# Substitutions in a minibinder against Can f 1

The target was the major allergen Can f 1.

Target sequence: MKTLLLTIGFSLIAILQAQDTPALGKDTVAVSGKWYLKAMTADQEVPEKPDSVTPMILKAQKGGNLEAKITMLTNGQCQNITVVLHKTSEPGKYTAYEGQRVVFIQPSPVRDHYILYCEGELHGRQIRMAKLLGRDPEQSQEALEDFREFSRAKGLNQEILELAQSETCSPGGQ

Starting minibinder sequence: NEEKIISFALYIFFQYPDVLEQLEDDESLREFLKSRVERSKKFKFSEEEIDEMVELLKEYLEELRERRKKQ

Nothing was tested experimentally; all structures and effects on binding were computed predictions.

## Y11N+D18V

Evaluating Y11N+D18V suggested far poorer predicted binding than the starting design, which remained the baseline. Binder Tyr11, in helix 1, had rested against target Val46, Pro47 and Met129 and hydrogen-bonded to Glu48, while binder Asp18 had hydrogen-bonded to target Tyr97. The variant could not be placed reliably. Asparagine probably could not replace the broad aromatic ring, although either substitution may have been responsible.

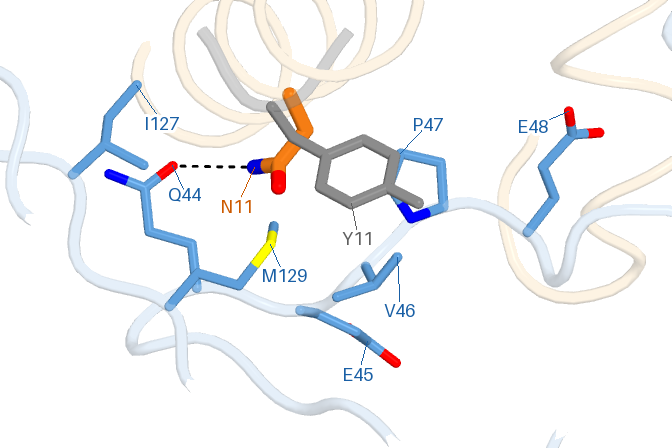
Y11N is shown near target Val46, Pro47, Glu48 and Met129, with the old side chain gray, the new one orange and target residues blue. Here and below, any dashes link polar atoms that lie close in one sampled model; the text counts only contacts that most of the models share.

## P17A+Q22N+K42G

P17A+Q22N+K42G was predicted to be roughly neutral for binding relative to the baseline, and was not kept. Binder Ala17 met target Tyr97 as proline had, and binder position 22 still only grazed target Gln79. Binder Gly42 gave up lysine's salt bridge to target Glu45, suggesting that this bridge was dispensable or was offset by new backbone hydrogen bonds elsewhere.

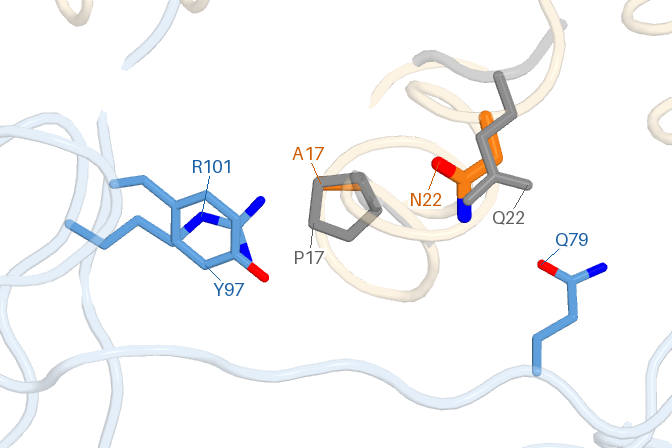
P17A and Q22N are shown with target Gln79, Tyr97 and Arg101.

## S40I+E59N

Introduced into this binder, S40I+E59N was a large predicted setback for binding and was discarded. Binder Ser40, in a loop, had hydrogen-bonded to the backbone of target Pro47, whereas binder Glu59 had only brushed target His123. No dependable complex emerged, but isoleucine is bulkier than serine and lacks its hydroxyl, making S40I the likelier cause.

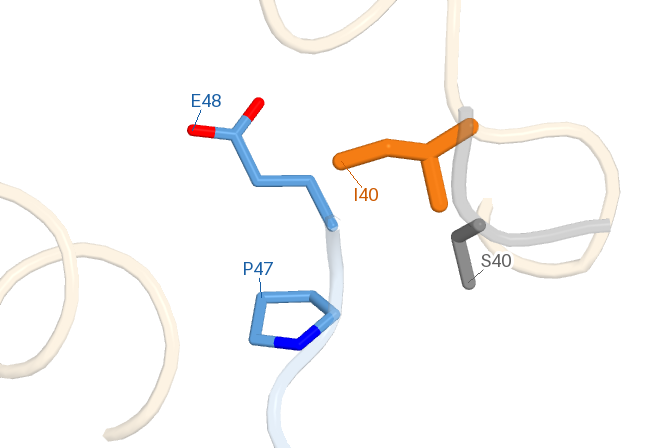
S40I is shown beside target Pro47 and Glu48.

## S7R+S28K+F43D

Modelling S7R+S28K+F43D suggested much poorer binding, so the baseline stood. Binder Arg7 leaned on target Gln44 without the former backbone hydrogen bond, and binder position 28 had no lasting contact before or after. Binder Asp43 lost phenylalanine's nonpolar contact with target Pro47. The whole binder shifted, breaking hydrogen bonds to target Glu48 and Tyr97.

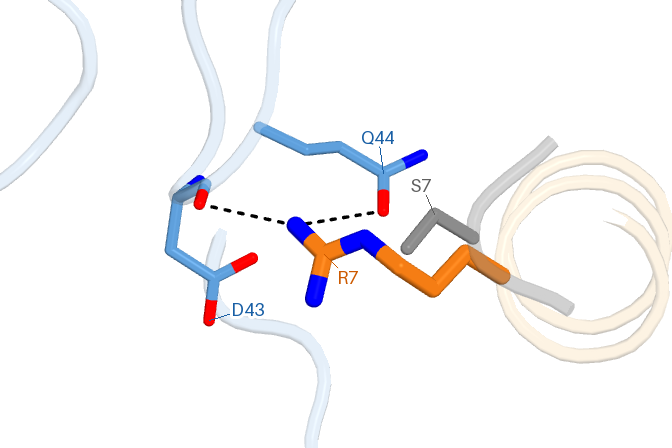
S7R is shown near target Asp43 and Gln44.

## S35M+E63K

S35M+E63K was expected to be strongly detrimental to binding relative to the baseline, and was dropped. Binder position 35 moved from skimming target Asn75 to resting on Gln77. In helix 4, the charge reversal at binder position 63 traded contact with target Leu122 for a marginal approach to His123. Binder Asp18 also lost its hydrogen bond to target Tyr97, suggesting a wider disturbance.

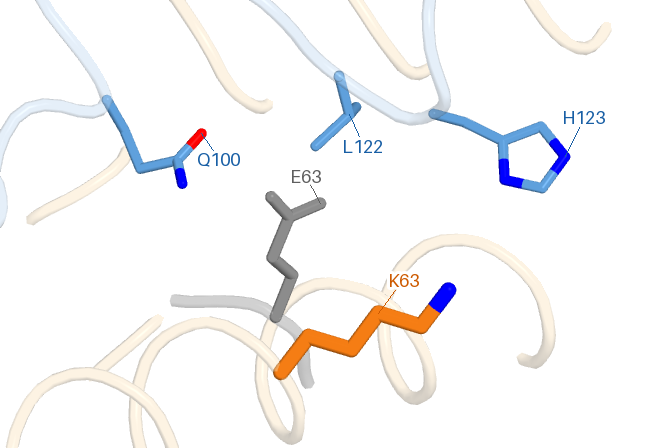
E63K is shown with target Gln100, Leu122 and His123.

## Y11L+Q15I+R67H

In this binder, Y11L+Q15I+R67H was a major setback for computed binding and was not retained. Binder Leu11 touched target Pro47 and Ile127 but could not supply tyrosine's hydrogen bond to Glu48. Binder His67 stayed against target Glu98 but lost arginine's bond to its backbone. Closer packing of binder Ile15 against target Met129 apparently did not compensate for these polar losses.

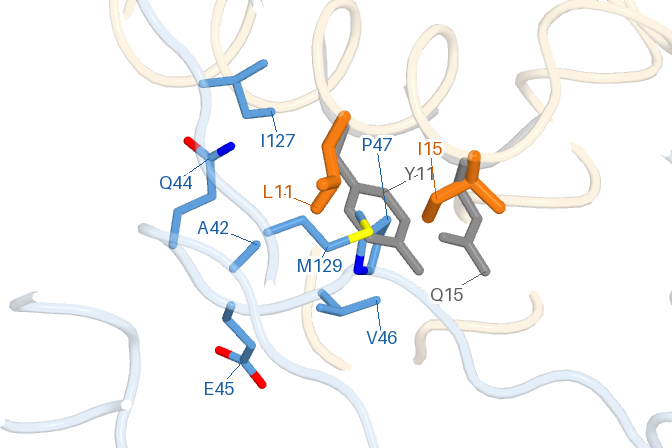
Y11L and Q15I are shown near target Val46, Pro47, Ile127 and Met129.

## K42Y+L64R

Calculations on K42Y+L64R pointed to far poorer binding, leaving the baseline unchanged. Binder Lys42 had paired with target Glu45, and binder Leu64 had lain against target Tyr97. The variant's placement was too uncertain to interpret. Because an earlier variant tolerated losing Lys42, the charge at position 64 or tyrosine's bulk at 42 seemed likelier causes than the missing salt bridge.

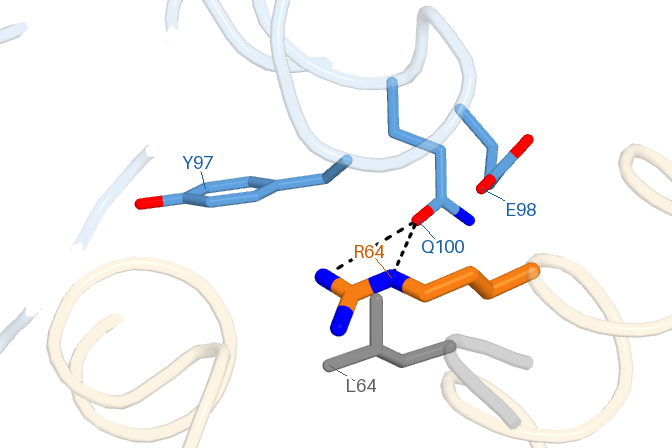
L64R is shown beside target Tyr97, Glu98 and Gln100.

## D18G+E31D

D18G+E31D was predicted to be beneficial for binding and became the new baseline. Binder Gly18, in helix 2, gave up aspartate's packing against target Ile81 and Tyr97 and made a backbone hydrogen bond to Tyr97. Removing the side chain may have let the helix settle closer, since binder Val19 now reached target Ile81 and binder Gln22 bonded to the backbone of target Asn80. Binder Asp31 only grazed target Asn75, but neither substitution was tested alone.

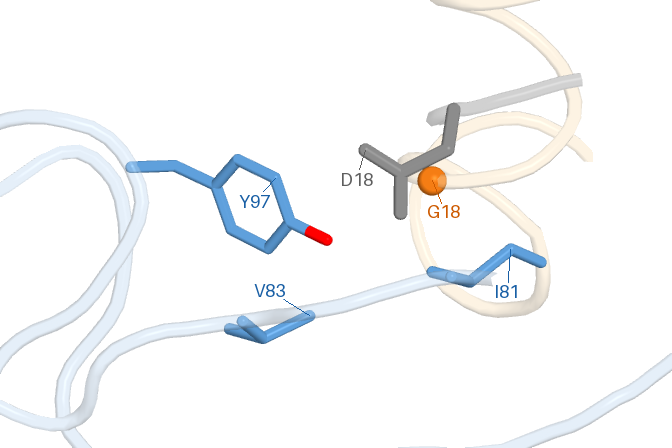
D18G is shown with target Ile81, Val83 and Tyr97.

## F14D+E63D

Introduced into the new baseline, F14D+E63D was a severe predicted setback for binding and was rejected. Binder Phe14 had nestled among target Arg101, Gly120, Leu122, Ile127 and Met129, and binder Glu63 had hydrogen-bonded to target His123. No trustworthy arrangement was found. A carboxylate would probably be costly to bury in the ring's place, and the shorter Asp63 might fall short of its partner.

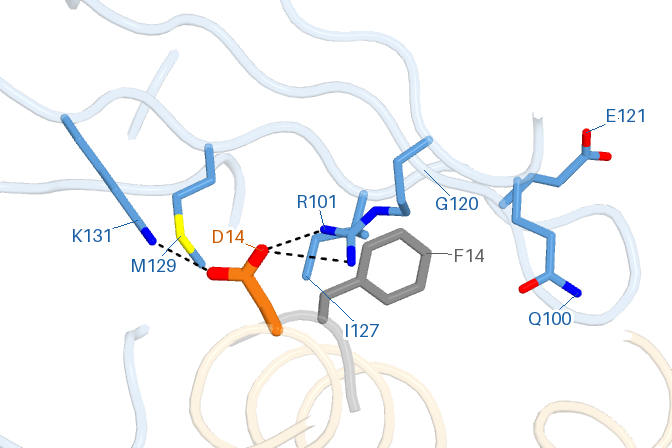
F14D is shown among target Arg101, Gly120, Ile127 and Met129.

## F13M+F14M+Y16N

Modelling F13M+F14M+Y16N indicated much weaker binding, and the variant was set aside. Binder Met13 still met target Leu122, and binder Met14 still reached target Ile127 and Met129, though flexible chains may fill these sites less well than rings. Binder Asn16 lost tyrosine's hydrogen bond to target Glu48 and scarcely reached Met72.

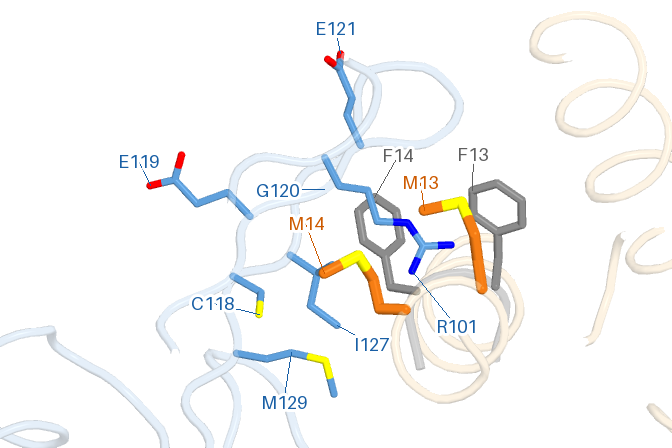
F14M and F13M are shown near target Arg101, Gly120, Ile127 and Met129.

## Y11T+S40H

Y11T+S40H was computed to be highly detrimental to binding, so the baseline held. Binder Thr11 kept target Val46 and Pro47 but lost Glu48 and Met129. Binder His40 bonded to the backbone of target Glu48 instead of Pro47, while binder Tyr16 lost its hold on Glu48. Separating both tyrosine positions from that glutamate plausibly contributed.

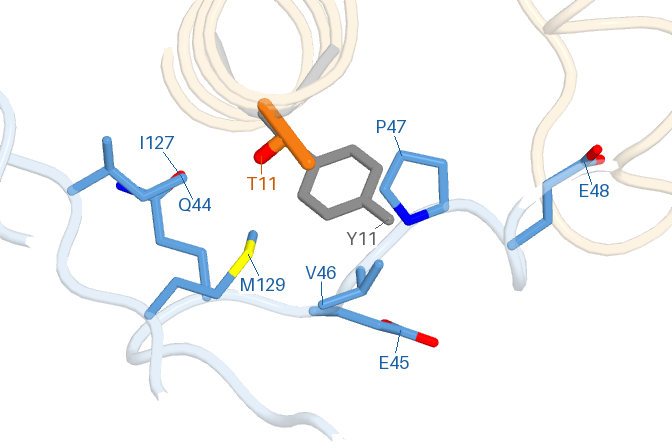
Y11T is shown with target Val46, Pro47, Glu48, Ile127 and Met129.

## Q15Y+G18L+Y60R

Built into this binder, Q15Y+G18L+Y60R was a large setback for predicted binding and was not carried forward. Binder Gln15 had hydrogen-bonded to target Lys131, binder Gly18 had bonded to target Tyr97, and binder Tyr60 had covered target Leu122 and His123. Without a credible model of the complex, crowding at binder positions 15 and 18 and unwelcome charge at 60 remained conjectures.

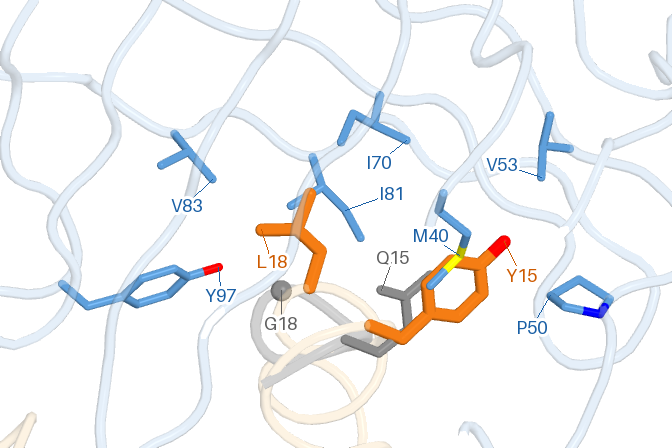
Q15Y and G18L are shown near target Met40, Pro50, Ile81 and Tyr97.

## F14W+R39V

Evaluating F14W+R39V suggested far weaker modelled binding, and the baseline was kept. Binder Trp14 preserved the backbone hydrogen bond to target Arg101 but lost Leu122 and Met129. Binder Val39 touched target Pro50, without arginine's salt bridge to Asp51 or its bonds to the Lys49 and Pro50 backbone. Either an oversized ring or the loosened grip on this target loop could explain the result.

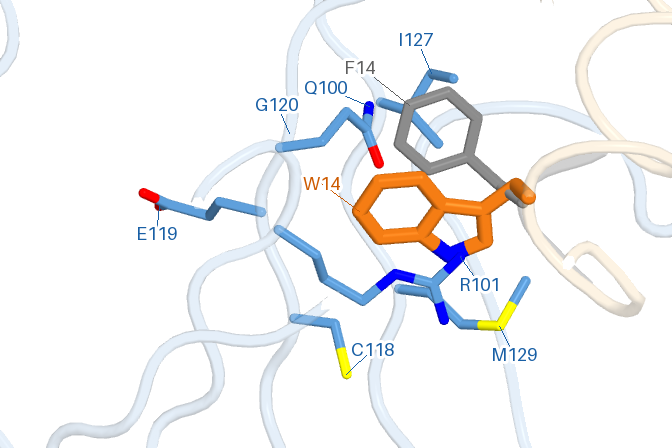
F14W is shown among target Arg101, Glu119, Gly120, Ile127 and Met129.

## L10Y+F13Y+D31R

L10Y+F13Y+D31R was expected to benefit binding relative to the baseline, and replaced it. Binder Tyr10 kept leucine's contact with target Leu122, extended across Arg125, Gln126 and Ile127, and hydrogen-bonded to the Arg125 backbone. Binder Tyr13 likewise kept target Leu122 while gaining hydrogen bonds to Gln100 and Arg101. The longer binder Arg31 settled against target Asn75. Tyrosine plausibly suited this nonpolar patch with polar edges, although the individual contributions were not separated.

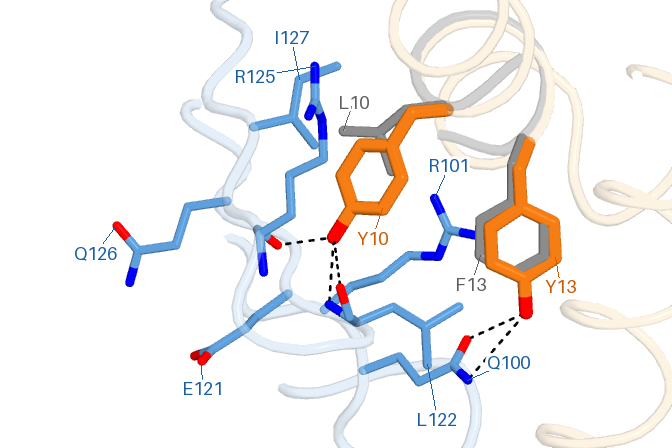
L10Y and F13Y are shown with target Gln100, Arg101, Leu122, Arg125 and Ile127.

## R31W+R67K

Added to that baseline, R31W+R67K was a major predicted setback for binding and was discarded. Binder Trp31 lost contact with target Asn75, and binder Lys67 lost target Glu98 and Gln100. Lysine preserved the charge, so arginine's reach and hydrogen-bonding geometry may have mattered at position 67.

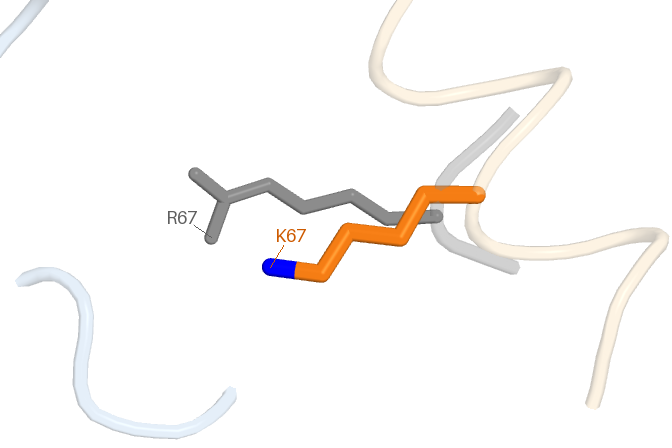
R67K is shown with the old binder overlaid on the new pose and no target residue near enough to draw.

## What the predictions favored

The best design carried L10Y+F13Y+D18G+E31R relative to the start and was predicted to bind better than it.

Final sequence: NEEKIISFAYYIYFQYPGVLEQLEDDESLRRFLKSRVERSKKFKFSEEEIDEMVELLKEYLEELRERRKKQ

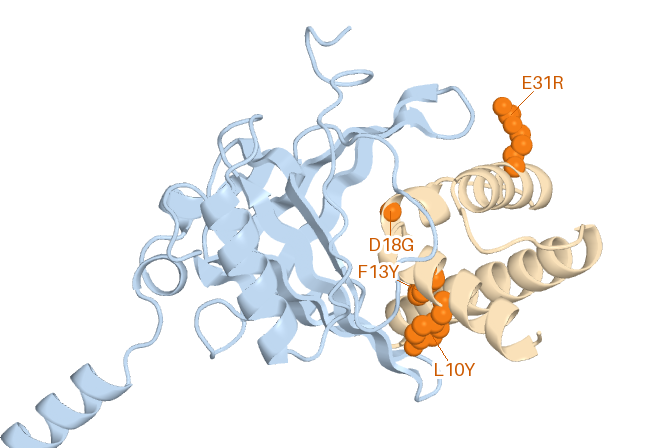
The final complex is shown with the target pale blue, the binder pale orange and side chains that differ from the start as orange spheres.

The predictions favored an aromatic face on binder helix 1: Phe14 against target Gly120, Ile127 and Met129, and tyrosines at binder positions 10 and 13 combining packing on target Leu122 with hydrogen bonds nearby. Binder Tyr11 and Tyr16 both engaged target Glu48. Around this core, the preferred designs had small residues at binder positions 18 and 40, and long hydrogen-bond donors in binder Arg39 and Arg67, facing target Asp51 and Glu98 respectively. Binder Tyr60, Glu63 and Leu64 held helix 4 against target Leu122, His123 and Tyr97.

The predictions disfavored variants that replaced binder Tyr11, Phe14 or Tyr16, put bulky hydrophobic residues at 18, enlarged Ser40, shortened Arg39 or Arg67, altered Glu63, or introduced charge at packing positions 43, 60 and 64. Because substitutions always came in groups, each of these positional preferences remained an inference.